Fitting a minibinder to a greasy patch ringed with charge

The site considered here, on 6-pyruvoyltetrahydropterin synthase from Mucoromycotina, posed a mixed chemical problem. A target helix displayed aromatic and aliphatic side chains, with arginines toward one end and an acidic stretch nearby. A binder had to cover the oily surface while accommodating both kinds of charge. All structures here were predicted, and every reported effect on binding came from computation rather than experiment.

Target sequence: MAPISYITRTQSFSAAHRLHSPQLSNEENQILYGKCNHPNFHGHNYKVEITLKGEINPITGMVMNLVDLKECIKLAVMDPLDHRNLDLDVAFFSKRPSTTENLAVFIWWNFQYHFLRNDTWRSSSAKLYKVKIFETENNIVEYMGEGELDGDAQLDATTIKLSSIGFNNENPWSLKI

Starting binder: MSLYDDLLNIIERFPDSEKNEKILKKLAEELQKMVDEDEKGSISRDEALLLLLILIDMVNEGMSEEEAMKIIKKFR

Structure prediction before any mutation:
């Protein structure tokens, strides 16, 4: 068995959001989230760390080619999130508060989706190990894929091509399963 | 509600999947079996759902049943 290492690539992105739960009254939301519930939205400069675990390839000396890791992060993080409004532009957050915890869950499953679609990437020994998000320097969340999502959450967390399934403006996964 | 029932409901939501329904149902059956395994060959329910979404896209774009099954079994 080849040596195993953990590699991490960081990526920063900017996004706007509002903390709001559709399952709470307006008063409950205001009490719970305070100023983060303000209807005009606010923004963060997020930093995400994506950690993969894998064998060091004896020929290349790599767990995963860093160019490929950068591309996967582009597909899973930058394209759907950077300069976006999380609540208005990302289907996952239309039904879920855009907390940093839920953002880590979204990034985990969207990364897995893009990673596993690529034949070369899914054939390697590399596996997603951890998503770590700095909402601020002091507010940090880690997610390692633990726990069970409901069926709608899993479907909402992917950026599947809508044109290939005949949808135009709505997430096809918002229907009851 | 069984995972298999959830997988079938997902397949039905993709209009292009009608022509590949037999293949996709076989893949869903295999995914259910892998989730039911107690050993190191098992996968989680969320992993099975993710694999199905990936495979629906690939099968509808022309991937054969044999290729799709290899992807599933390699995940063990």
């Amino acid at each position: 068995m080849a040596p195993i290492s953990y590699i991490t690539r960081t990526q920063s992105f900017s996004a706007a959001h509002r903390l709001h739960s559709p399952q709470l009254s307006n008063e409950e939301n205001q009490i719970l989230y305070g100023k983060c519930n303000h209807p005009n939205f606010h923004g963060h400069n997020y930093k995400v760390e994506i950690t993969l675990k894998g064998e060091i390839n004896p020929i290349t000396g790599m767990v995963m080619n860093l160019v490929d890791l950068k591309e996967c992060i582009k597909l899973a993080v930058m394209d759907p999130l950077d300069h976006r409004n999380l609540d208005l532009d990302v289907a996952f957050f239309s039904k879920r508060p855009s907390t940093t915890e839920n953002l880590a869950v979204f990034i985990w499953w969207n990364f897995q989706y893009h990673f596993l679609r690529n034949d070369t990437w899914r054939s390697s020994s590399a596996k997603l190990y951890k998503v770590k998000i700095f909402e601020t320097e002091n507010n940090i969340v880690e997610y390692m894929g633990e726990g069970e999502l409901d069926g709608d959450a899993q479907l909402d967390a992917t950026t599947i091509k809508l044109s290939s399934i005949g949808f135009n403006n709505e997430n096809p996964w918002s229907l009851k399963i | 509600m069984s995972l298999y029932d959830d997988l079938l409901n997902i397949i039905e939501r993709f209009p292009d999947s009608e022509k590949n329904e037999k293949i996709l149902k076989k893949l869903a059956e295999e995914l259910q079996k892998m989730v039911d395994e107690d050993e190191k060959g098992s996968i989680s329910r969320d992993e099975a759902l993710l694999l199905l979404l990936i495979l629906i896209d690939m099968v509808n774009e022309g991937m054969s049943e044999e290729e799709a099954m290899k992807i599933i079994k390699k995940f063990r």

The binder had 76 residues, so any higher number below belongs to the target. Its third helix lay across target W109, Q112, Y113, L116 and R117, with support from its fourth. Each mutant was compared with the parent sequence, meaning the best design up to that point.

The first mutant was E47->L/L50->Y. Binder E47 had no steady target contact, while L50 nestled against W109, Q112, Y113 and L116. It ranked far lower, and no reliable bound arrangement emerged. Tyrosine may have been too bulky for so enclosed a position, though the two substitutions were not separated.

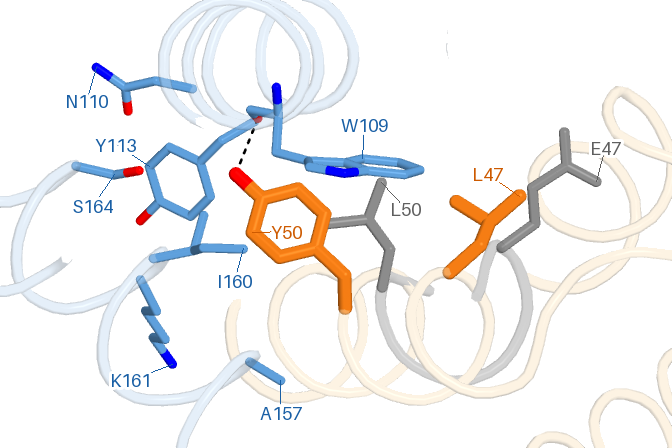
L50->Y and E47->L near target W109 and Y113, with old side chains in gray, new ones in orange and target residues in blue. The close-ups each come from a single predicted structure, whose polar contacts are dashed; only those that persist from model to model count as bonds in the text.

I54->Q changed an isoleucine in the third helix that rested on target Y113, L116 and R117. The modelled interface deteriorated sharply, leaving the binder's placement uncertain. A polar amide probably made a poor cover for this largely hydrocarbon surface.

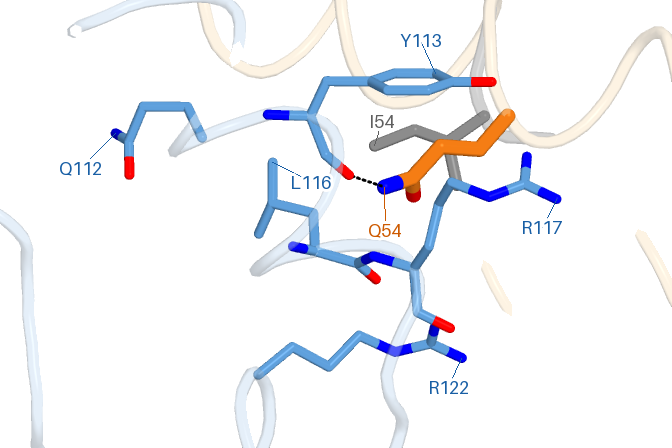
I54->Q with target Y113, L116 and R117.

I54->F/F75->H revisited that position and also replaced a fourth-helix phenylalanine lying against target L116. The ranking hardly moved, and the parent sequence stayed. F54 kept L116 and R117 but lost Y113, and H75 only grazed L116. Binder I10 and L51 gained contacts as M58 lost one. Position 54 seemed to tolerate another hydrophobic shape.

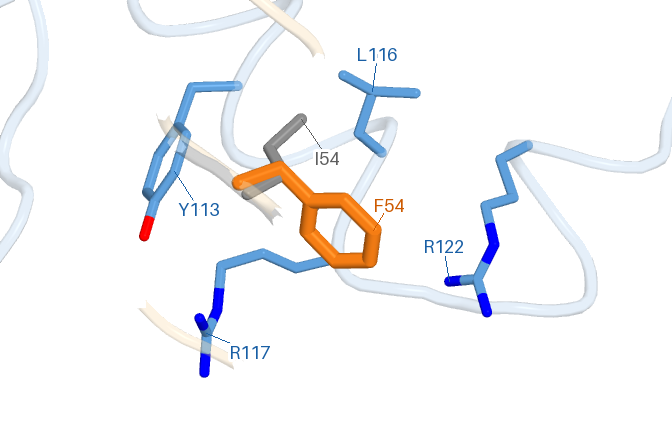
I54->F with target Y113, L116, R117 and R122.

E47->I/L49->R altered the unengaged glutamate and a leucine that leaned on target Q154. The modelled interface improved greatly, and this became the parent sequence. I47 now packed against W109, while R49 lightly brushed L149 and Q154. Covering the tryptophan and bringing positive charge toward the acidic loop were both plausible benefits, but neither could claim the gain alone.

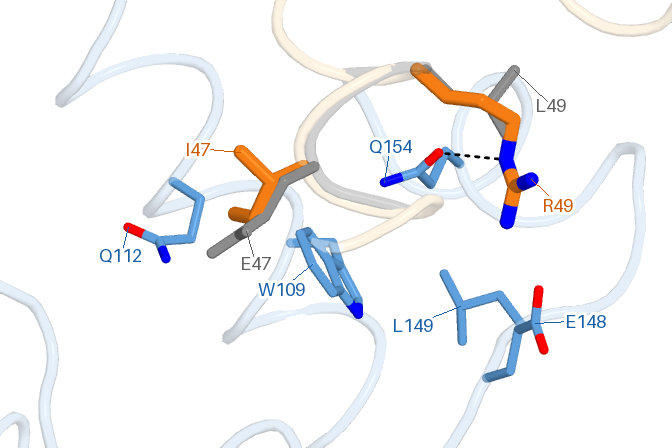
L49->R and E47->I with target W109, E148, L149 and Q154.

In R13->Y/K74->T, the first-helix arginine had formed a salt bridge with target D152 and touched L155, while the fourth-helix lysine had skimmed S123. The mutant ranked about level and was not kept. Y13 found target W173, and T74 had no steady partner. The new aromatic contact may have offset the lost ones.

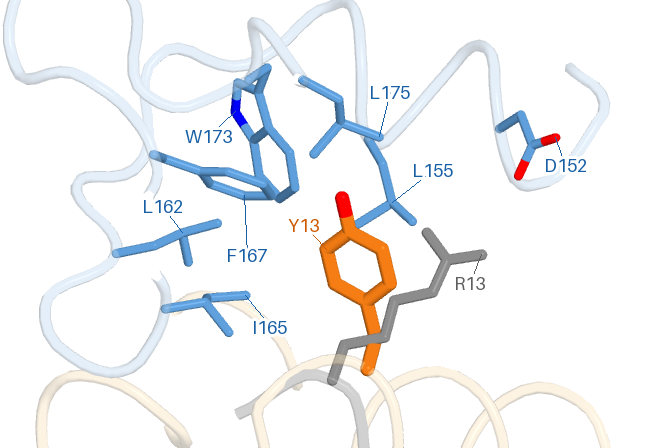
R13->Y with target D152, L155 and W173.

R45->H/L51->K replaced two third-helix residues, an arginine paired with target E148 and a leucine just reaching L116. This was expected to hurt considerably. H45 held E148 through a backbone hydrogen bond in place of the salt bridge, K51 made no lasting contact, and binder F75 shifted from L116 to R122. Either the lost charge pair or a lysine beside the oily patch could have been responsible.

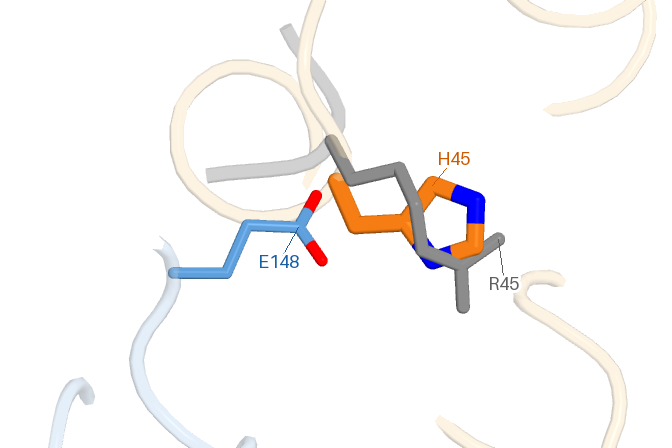
R45->H with target E148.

R45->S/R49->K removed the same bridge to E148 and shortened the arginine that brushed L149 and Q154. It ranked lower. S45 lost touch with the target, K49 lay against Q154, and binder D46 gave up its hold on E148 and L149. Gains elsewhere, including a salt bridge from K74 to target D119, apparently did not make up for a looser grip on the loop.

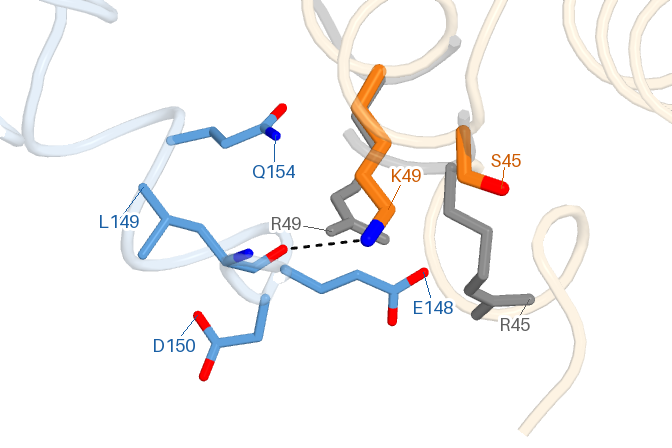
R49->K and R45->S with target E148, L149, D150 and Q154.

R45->L/I54->K changed both the partner of E148 and the isoleucine on Y113, L116 and R117. The design fell far down the ranking and could not be placed with confidence. Lysine would have put charge on a greasy surface beside target R117, a likely liability, although the missing salt bridge may also have mattered.

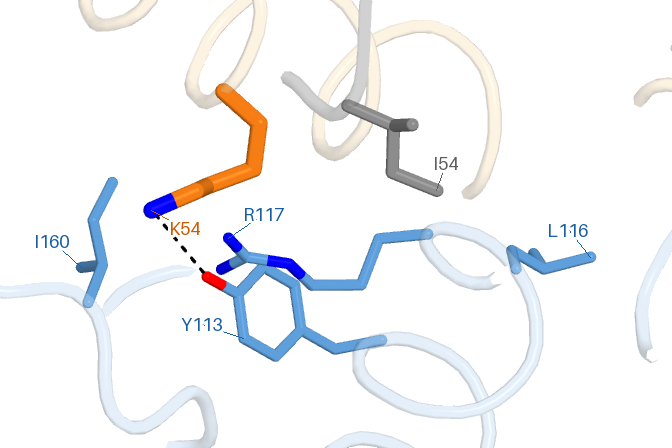
I54->K with target Y113, L116, R117 and I160.

R45->K/L50->Y swapped the arginine at E148 for another cation and enlarged the leucine contacting W109, Q112 and Y113. The modelled interface deteriorated badly, with no dependable binding geometry. Both mutants containing Y50 had now behaved this way, which cast suspicion on the tyrosine without isolating it.

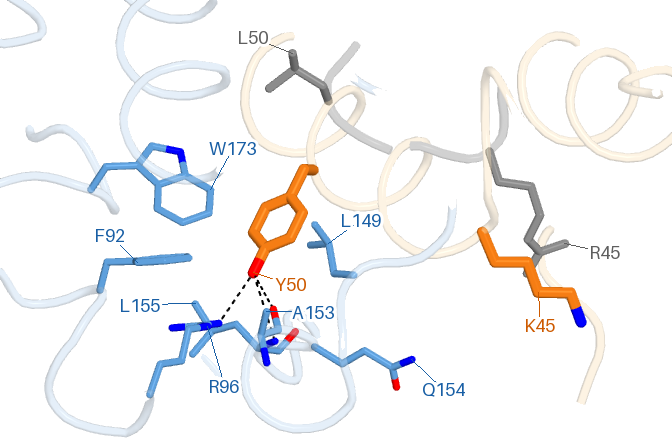
L50->Y and R45->K, drawn with target residues including L149, Q154 and L155.

L53->I changed the branching of a third-helix residue that sat on target Q154 and L155. It ranked higher and was carried forward. I53 kept L155 and reached I160 in place of Q154. With size and polarity unchanged, a better fit among these aliphatic side chains was the likely reason.

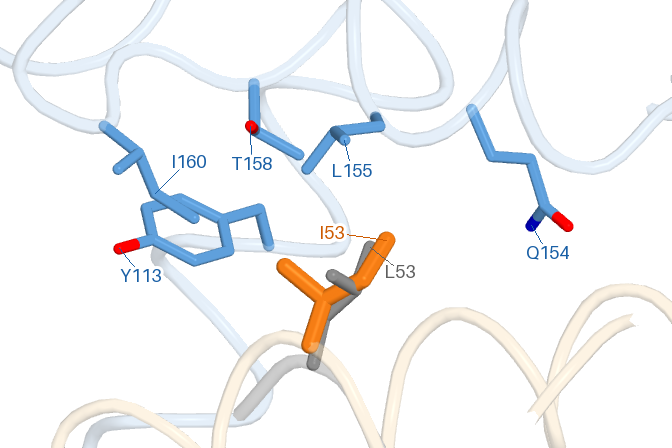
L53->I with target Q154, L155 and I160.

Next came I10->L/R49->S. In the parent sequence, I10 on the first helix had no steady contact, and R49 hydrogen-bonded to the backbone of target L149. The pair was expected to hurt and was dropped. L10 settled against G151, but S49 lost the hydrogen bond and scarcely reached Q154. Serine was probably too short for this loop, and it carried no charge.

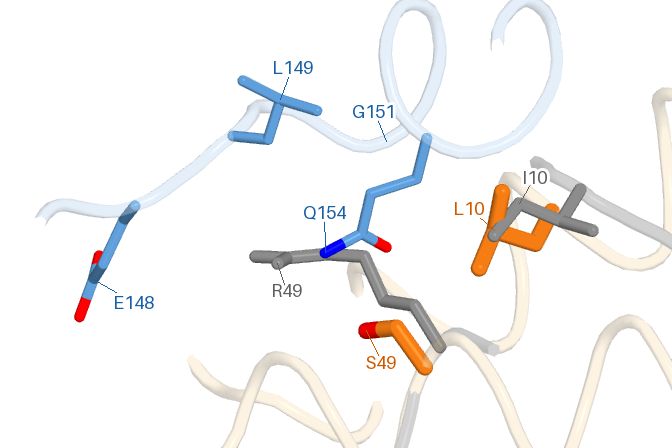
R49->S and I10->L with target E148, L149, G151 and Q154.

S42->A altered a binder loop residue with no consistent target contact. The ranking was essentially unchanged, so serine stayed. Alanine likewise touched nothing steadily. The contact between I53 and target I160 disappeared, suggesting that it was not essential.

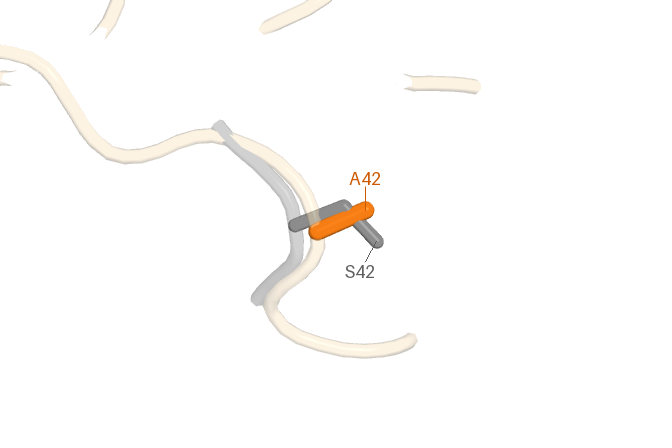
S42->A, with no target residue close enough to be drawn.

D46->H/R49->E replaced two third-helix residues that hydrogen-bonded to the backbone of target L149. D46 also touched W109 and E148, and its own backbone bonded to Q154. The mutant ranked much lower. H46 still met W109, E148 and Q154, and E49 lay on Q154, but the hydrogen bonds were gone. Their loss, along with a new negative charge near E148 and D150, offered a likely explanation.

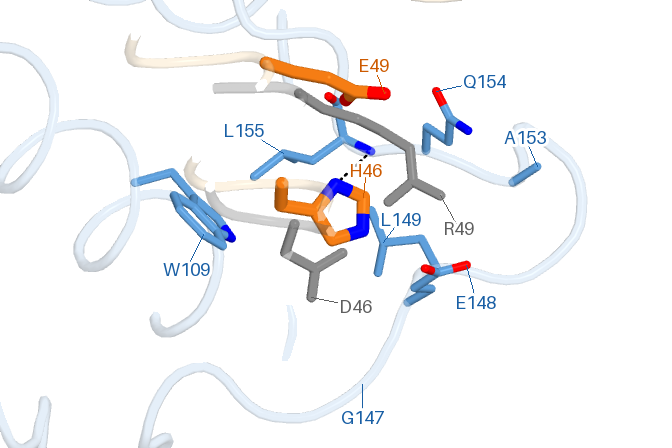
D46->H and R49->E with target W109, E148, L149 and Q154.

D46->S/L52->I changed that same aspartate, set between W109 and the loop, along with a leucine that had no regular target contact. The modelled interface improved, and both substitutions joined the parent sequence. S46 retained the W109 contact and the bond to L149, while I52 stayed out of the interface. Removing a carboxylate beside target E148 may have eased repulsion, though an indirect effect of I52 remained possible.

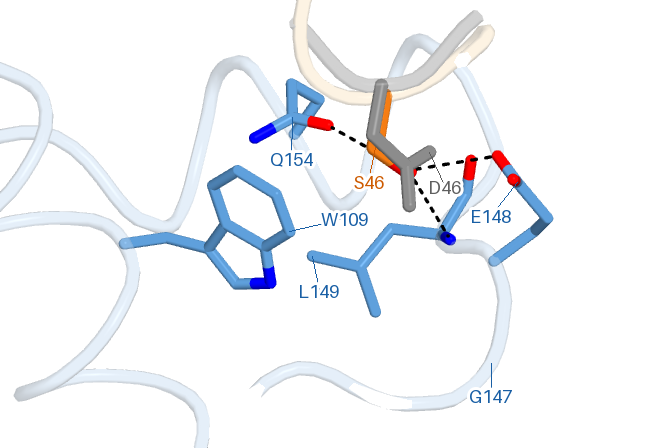
D46->S with target W109, E148, L149 and Q154.

I10->L/R49->K began from a parent sequence in which I10 grazed target G151, while R49 formed a salt bridge with E148, bonded to the L149 backbone and touched D150 and Q154. It ranked higher and was kept. L10 packed more fully on G151, and K49 preserved all those interactions except the one with D150. However, S46 lost its bond to L149 and binder D6 came near the like-charged E148, so the contacts explained the gain only partly. Both substitutions had appeared in lower-ranking mutants, which suggested that their companions and background mattered.

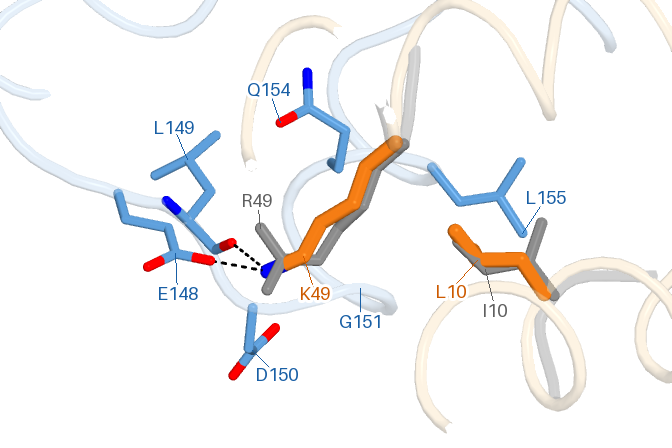
R49->K and I10->L with target E148, L149, G151 and Q154.

This was the best design overall. It differed from the start by I10->L/D46->S/E47->I/L49->K/L52->I/L53->I and ranked far higher, with a confidently predicted interface.

Final binder: MSLYDDLLNLIERFPDSEKNEKILKKLAEELQKMVDEDEKGSISRSIAKLLIIILIDMVNEGMSEEEAMKIIKKFR

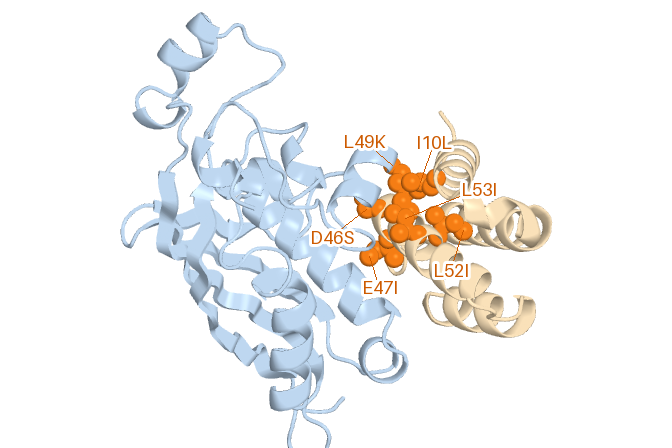
The final complex, with the target in pale blue, the binder in pale orange and side chains that differ from the start as orange spheres.

For this target, the predictions favored a hydrophobic center: binder I47 on W109, L50 against W109, Q112 and Y113, I54 on Y113, L116 and R117, and I53 on L155. At the acidic loop they favored long cations, R45 and lysine or arginine at 49, with a small neutral residue at 46 and L10 against G151. Around the edge, the final model paired binder R13 with D152, D57 with R117 and K74 with D119, although R13 and K74 could be replaced together at little predicted cost.

The predictions argued against polar or charged residues at binder position 54, tyrosine at 50, serine or glutamate at 49, and replacing R45. Of these, only glutamine at 54 was tried alone, so the other warnings rest on paired substitutions.